# Designing a minibinder against a TnsA endonuclease-like protein

How does a small helical protein grip a surface that is partly oily and partly charged? This site, on a TnsA endonuclease-like protein from the Rhizobium/Agrobacterium group, has aromatic and aliphatic side chains beside lysine, arginine and glutamate. A binder must cover the former without leaving the latter short of water or partners.

Target sequence: MFLNNPLGTGPLRCESWFEAQCAVYLMSRRDVVDVSCQYGVEYAKGKFHYFDFRVVYKSGLVRLLAARPAQLDNHGKLLAKLELIRNHSLHLHADDCKIMTDELVTKAVFLRSAEILRARELKNNENCNCMQRLLSGMKETFKVCELLQEFADLGAARTAMWNLIDIGVLEHACSRPDYMTMTDISYLRQCA

Starting binder, 64 residues: MSRAEREAEAFMAQLRRFFRWLIERARRRGNERALRELRRFAEENLPKDREEALELFSGLFGER

Predicted starting complex, target first:
């Protein structure tokens, strides 16, 4: 049975949790303007492959994506099928096609994406403005808890923090932000 | 508390916020299919804390 949330980031009809994580990641990207699921492409007469996603970027690039964890044994067959698609019908549908793995969409990347999507829906401009005023008096690098403690409503503060991370005002200041979950003692950095 | 424990707590807190948000949207729209799929999805695919996932669904579905 096929379930879509017609209003955006709700649960997608996915065969796996990884596909859902990839969908959350793609929808959170500010360089992405459209995402479609289960996009079918003919690669030989009467033979179809269904990509998990078709993505349109702000640049105008169109990409077909297969979501597969790196540990699945059938990547070799999928890679061969992608080559058939590139040589047959890809140009009718997109500029390229790729496999998206959990080397890109890690747990940390997924969690950041989920917080961004939630924060976009809950955005409060006054709280964001208040937080930006506070940042002008803070060091370039500081702990998450040092920012959040300035607000009476911790939930509203977290939402505003993620709004500012989303637009690039703040970033997770660590050596490997795509592999490290942000905590209250993690560092944030102000971006110019 | 250790670094690993802080990261696990932060991970679970972030997942809880995400699923609570999805459930509240589905409930506001009266979408019973989405609610069933969210329960099933959480039970099948949240391997680290099944009890916390169940508590989230119970609290949001009026089990209190």
């Amino acid at each position: 049975m096929f379930l879509n949330n017609p209003l955006g980031t709700g649960p997608l009809r996915c065969e796996s949790w990884f596909e859902a994580q990839c969908a959350v990641y793609l929808m959170s990207r500010r360089d992405v303007v459209d995402v479609s699921c289960q996009y079918g492409v003919e690669y030989a007469k009467g033979k179809f492959h269904y990509f998990d996603f078709r993505v349109v970027y702000k640049s105008g690039l169109v990409r077909l994506l297969a979501a597969r964890p790196a540990q699945l044994d059938n990547h070799g067959k999928l890679l061969a099928k992608l080559e058939l698609i590139r040589n047959h019908s890809l140009h009718l549908h997109a500029d390229d096609c790729k496999i998206m793995t959990d080397e890109l969409v890690t747990k940390a990347v997924f969690l950041r994406s989920a917080e961004i999507l939630r924060a976009r829906e809950l955005k409060n401009n006054e709280n964001c403005n208040c937080m930006q005023r506070l940042l002008s008096g803070m060091k370039e690098t500081f702990k998450v808890c040092e920012l959040l403690q300035e607000f009476a409503d911790l939930g509203a503060a977290r939402t505003a923090m993620w709004n500012l991370i989303d637009i690039g005002v703040l970033e997770h200041a660590c050596s490997r932000p795509d592999y490290m979950t942000m905590t209250d003692i993690s560092y944030l950095r102000q971006c110019a | 508390m250790s670094r690993a424990e802080r990261e696990a707590e932060a991970f679970m807190a972030q997942l809880r916020r995400f699923f609570r948000w999805l459930i509240e949207r589905a409930r506001r729209r009266g979408n019973e299919r989405a609610l069933r799929e969210l329960r099933r999805f959480a039970e099948e695919n949240l391997p680290k804390d099944r009890e916390e996932a169940l508590e989230l669904f119970s609290g949001l579905f009026g089990e209190r």

All structures and outcomes here are computed predictions, not experimental measurements. Each design mutates the template, meaning the best binder so far, and is compared with it.

## 1. Trp21Asp

Trp21, in the binder's first helix, lies against the target's Arg118 and Glu121 and hydrogen-bonds to the latter. Can a small acid take its place?

Result: Predicted affinity falls, and no reliable pose emerges. Aspartate probably offers too little surface and may repel Glu121.

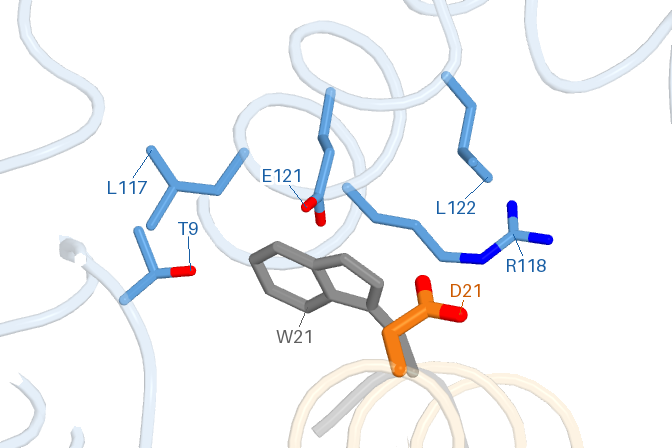
Trp21Asp laid onto the template's pose, with the old side chain gray, the new one orange and target residues, including Arg118 and Glu121, blue. Here and below, any dashes link polar atoms that lie close in one sampled model; the discussion ignores those that don't recur across predictions.

## 2. Phe11Tyr

Phe11, also in the first helix, rests on the target's Lys107 and Leu111. What does an added hydroxyl do?

Result: Predicted binding is improved, and this becomes the template. Tyrosine keeps both contacts, while the binder's Phe41 gains one with the target's Ser16. The hydroxyl may suit this partly polar spot, though no new hydrogen bond appears.

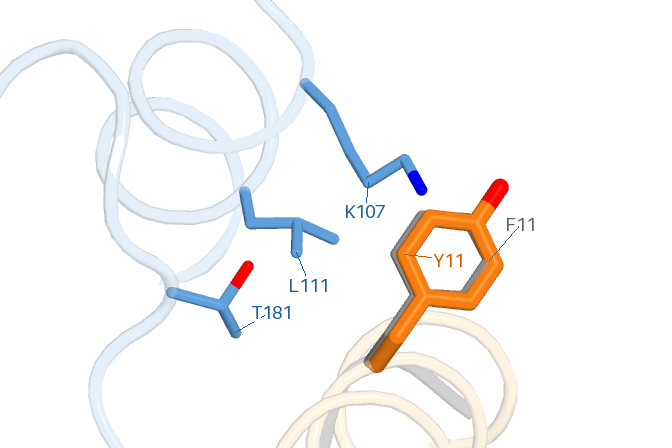
Phe11Tyr beside the target's Lys107, Leu111 and Thr181.

## 3. Arg17Met

The binder's Arg17 forms a salt bridge with the target's Glu115, but also touches Arg118 and sits near Arg158, both positive like itself. Is a neutral side chain preferable?

Result: The mutation is predicted to be deleterious. Methionine only grazes Arg118, and the lost bridge apparently outweighs any relief from repulsion.

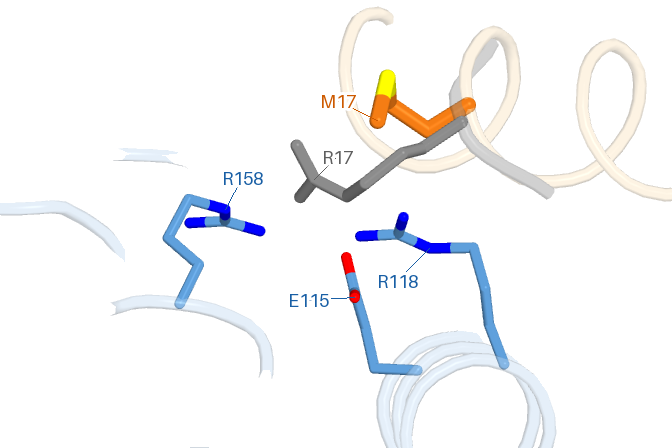
Arg17Met with the target's Glu115, Arg118 and Arg158.

## 4. Leu15Ala

Leu15, midway along the first helix, meets the target's Trp17 and Phe110. Will helix-friendly alanine serve?

Result: The predicted loss is large, with no dependable placement of the binder. A methyl group probably cannot fill the space against these two rings.

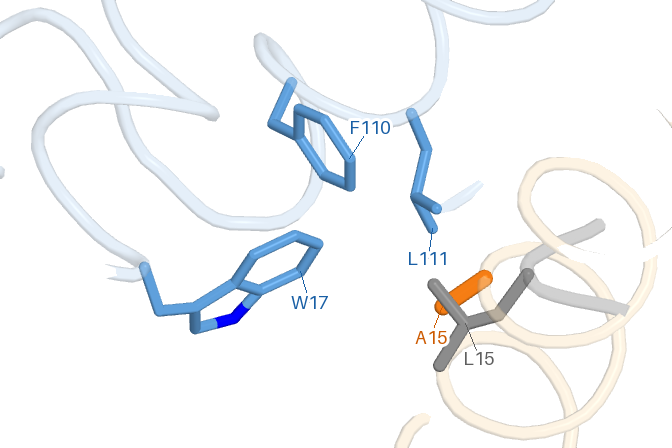
Leu15Ala near the target's Trp17, Phe110 and Leu111.

## 5. Arg6Tyr

Early in the first helix, Arg6 leans on the target's Ile185. How does an aromatic ring compare?

Result: Predicted affinity rises, and Tyr6 joins the template. It still touches Ile185, and the binder's Leu38 now reaches the target's Met1. A ring plausibly suits isoleucine better than a charged chain does.

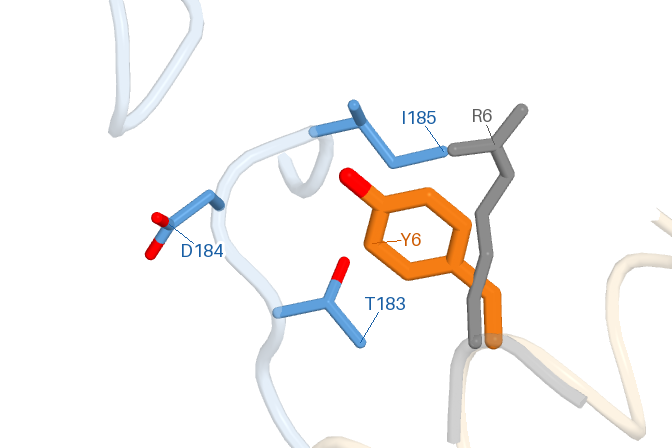
Arg6Tyr beside the target's Thr183, Asp184 and Ile185.

## 6. Phe18Val

The binder's Phe18 nestles among the target's Trp17, Val24, Phe110 and Ala114. Will a smaller hydrophobic residue do?

Result: Predicted binding is sharply reduced, and the pose becomes uncertain. Valine likely leaves this hollow underfilled, and its branching is also less favorable in a helix.

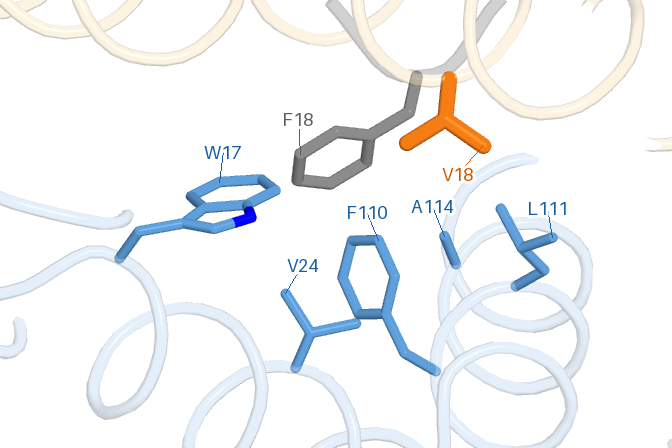
Phe18Val among the target's Trp17, Val24, Phe110 and Ala114.

## 7. Trp21Tyr

The binder's Trp21 now contacts the target's Leu117 as well as Arg118 and Glu121, still hydrogen-bonding to the glutamate. Can another aromatic donor substitute?

Result: Predicted affinity falls steeply, again without a trustworthy pose. With aspartate also disfavored, the indole's particular breadth and donor geometry seem to matter.

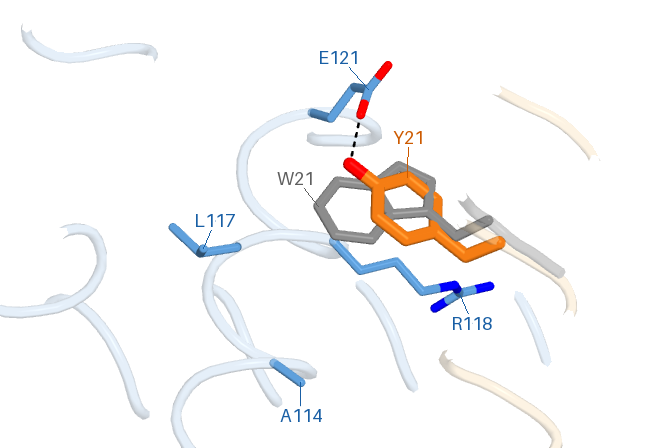
Trp21Tyr with the target's Leu117, Arg118 and Glu121.

## 8. Tyr6Asn

The binder's Tyr6 sits against the target's Ile185. What happens with a short amide there?

Result: This is a predicted loss. Asparagine only brushes the target's Thr183 and Ile185. Of the three residues tried here, tyrosine presumably offers the best nonpolar surface.

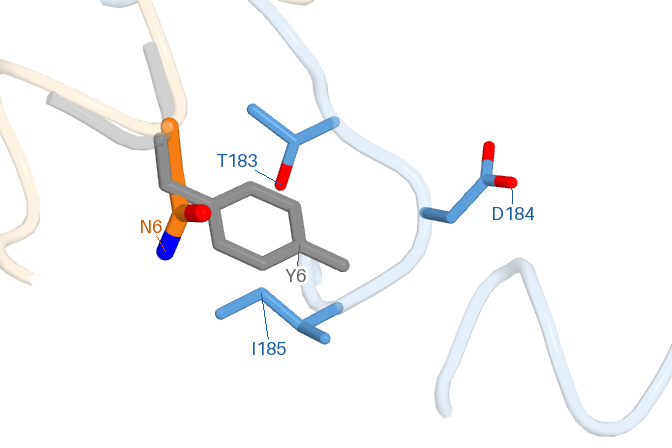
Tyr6Asn near the target's Thr183 and Ile185.

## 9. Glu37Arg

Glu37, in the binder's second helix, touches the target's Met1 and Phe2 and hydrogen-bonds to the Met1 backbone. What follows from reversing its charge?

Result: The mutation is predicted to be beneficial and enters the template. Arginine keeps only the Phe2 contact, but the interface shifts. The binder's Glu7 meets Met180, its Arg25 packs against Glu121, and its Asp49 hydrogen-bonds to Trp17. Meanwhile its Tyr6 and Ala10 leave Ile185 and Thr183, and its Arg17 draws away from Arg118. The gain may come from this resettling more than from any single contact.

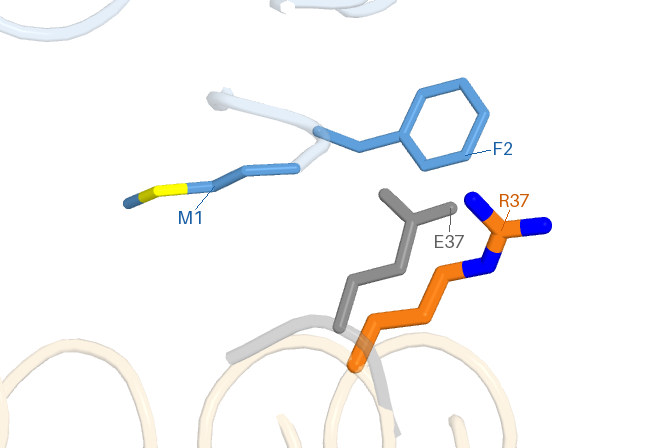
Glu37Arg beside the target's Met1 and Phe2.

## 10. Asn45His

Asn45, in the second helix, lies against the target's Trp17. Is an imidazole ring a better neighbor?

Result: A large predicted loss follows. Histidine still touches Trp17, but the binder's Asp49 loses its hydrogen bond there, and its Phe19 and Arg25 lose packing. New contacts from its Tyr6 and Glu7 do not compensate. The bulkier ring may nudge the helices out of position.

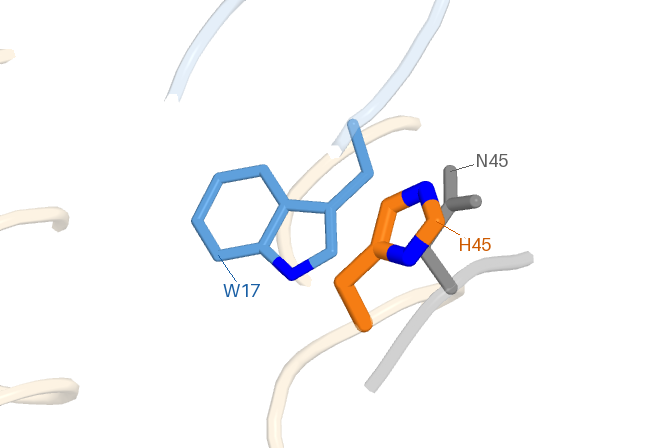
Asn45His against the target's Trp17.

## 11. Tyr11Phe

The binder's Tyr11 covers the target's Lys107 and Leu111. With two other mutations now in place, does its hydroxyl matter?

Result: Without it, predicted binding is greatly reduced. Phenylalanine keeps both neighbors, while the binder's Phe19 and Arg25 lose the target's Met1 and Asn4. Tyrosine is thus favored in both backgrounds, although its own contacts do not show why.

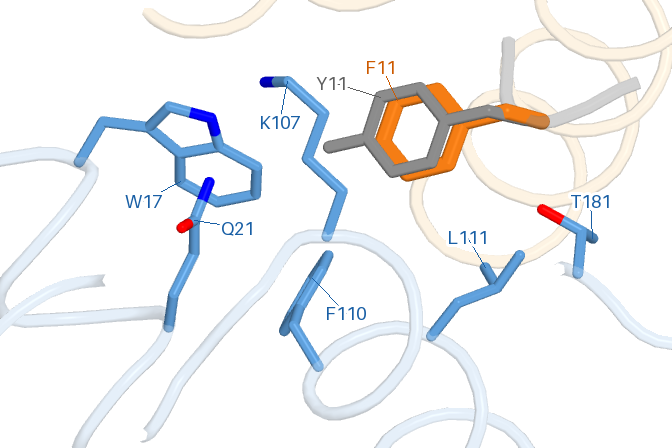
Tyr11Phe with the target's Lys107, Leu111 and Thr181.

## 12. Asn31Asp

Asn31, in the loop between the binder's helices, makes no lasting contact with the target. Does a negative charge here make a difference?

Result: The mutation is predicted to be strongly deleterious. Aspartate also stays clear of the target, yet the binder's Asp49 leaves Trp17, and its Glu7 trades Met180 for Thr181 as Tyr6 and Ala10 regain contacts. An altered loop might reposition the helices, but the cause is unclear.

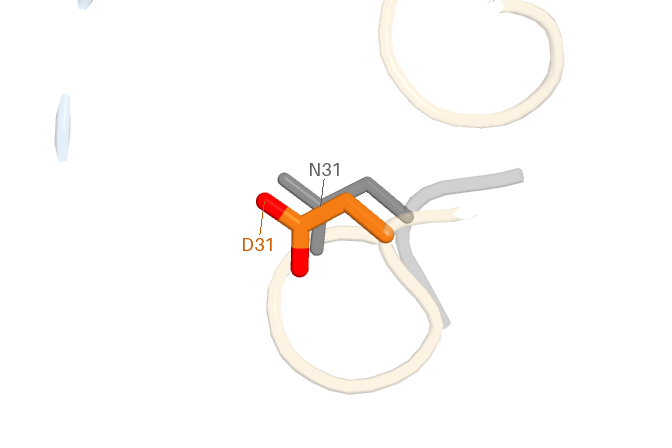
Asn31Asp, with no target residue close enough to draw.

## 13. Ser2Thr

Ser2, at the binder's amino end, likewise has no steady partner on the target. What does an extra methyl group do?

Result: Predicted binding is essentially unchanged, and the template keeps serine. Threonine also remains off the interface, which probably explains the tolerance. A new salt bridge from the binder's Arg29 to the target's Glu121 brings no evident benefit.

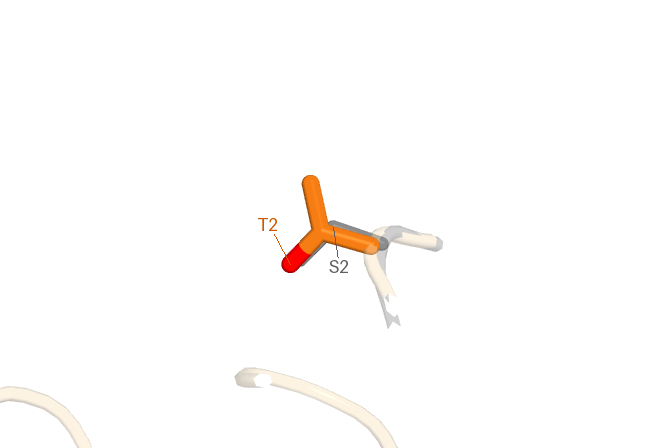
Ser2Thr, with no target residue within drawing range.

## 14. Asp49Ile

Asp49, in the second helix, touches and hydrogen-bonds to the target's Trp17 and forms a salt bridge with Lys107. Would a hydrophobic residue suit the tryptophan better?

Result: Predicted affinity falls markedly. Isoleucine touches Trp17 but makes neither polar interaction. The binder's Glu52 also loses its bridge to Lys107, and its Asn45 and Glu7 lose packing. The carboxylate appears to anchor a small network.

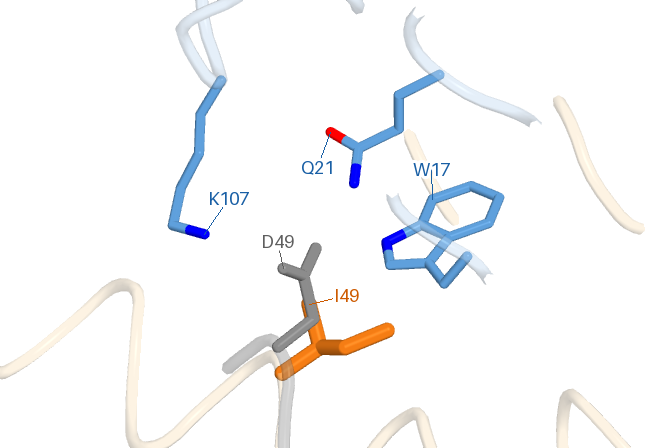
Asp49Ile with the target's Trp17, Gln21 and Lys107.

## 15. Asp49Thr

Can threonine, polar but uncharged, stand in for the binder's Asp49 between the target's Trp17 and Lys107?

Result: The predicted loss is severe, and no convincing pose is found. Both replacements lack the negative charge, which suggests that it matters, though both also put beta-branching into a helix.

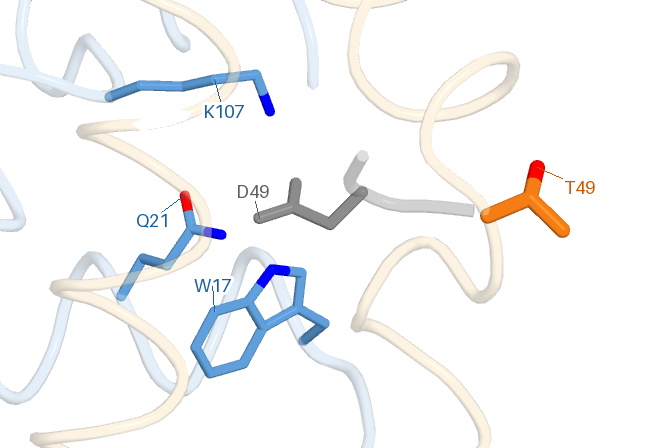
Asp49Thr laid onto the template's pose, near the target's Trp17, Gln21 and Lys107.

## What does this target want?

The best binder is design 9, carrying Arg6Tyr/Phe11Tyr/Glu37Arg. Its interface is modelled with confidence, and its predicted binding is much improved over the start.

Final sequence: MSRAEYEAEAYMAQLRRFFRWLIERARRRGNERALRRLRRFAEENLPKDREEALELFSGLFGER

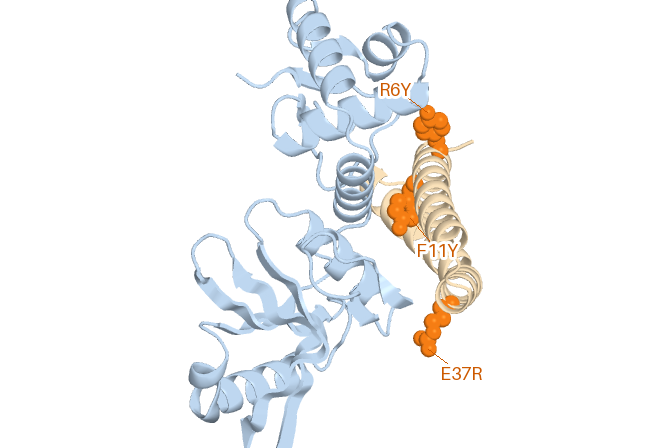
The whole final complex, with the target pale blue, the binder pale orange and the side chains that differ from the start as orange spheres.

The predictions favor full-sized hydrophobic residues at the center: the binder's Leu15 against the target's Trp17 and Phe110, and its Phe18 against Val24, Phe110 and Ala114. Beside them, they favor tryptophan at binder position 21, over Arg118 and Glu121, and tyrosine at 11, over Lys107 and Leu111.

Around this core they favor matched charges, with the binder's Arg17 facing Glu115 and its Asp49 reaching Lys107 while hydrogen-bonding to Trp17. Arginine is preferred at binder position 37, against Phe2, and tyrosine at 6, although its Ile185 contact is absent from the final model.

They argue against shrinking the core residues, removing those charges, or replacing the binder's Asn45 with histidine. Even the loop calls for care, since Asn31Asp brings a large predicted loss without touching the target.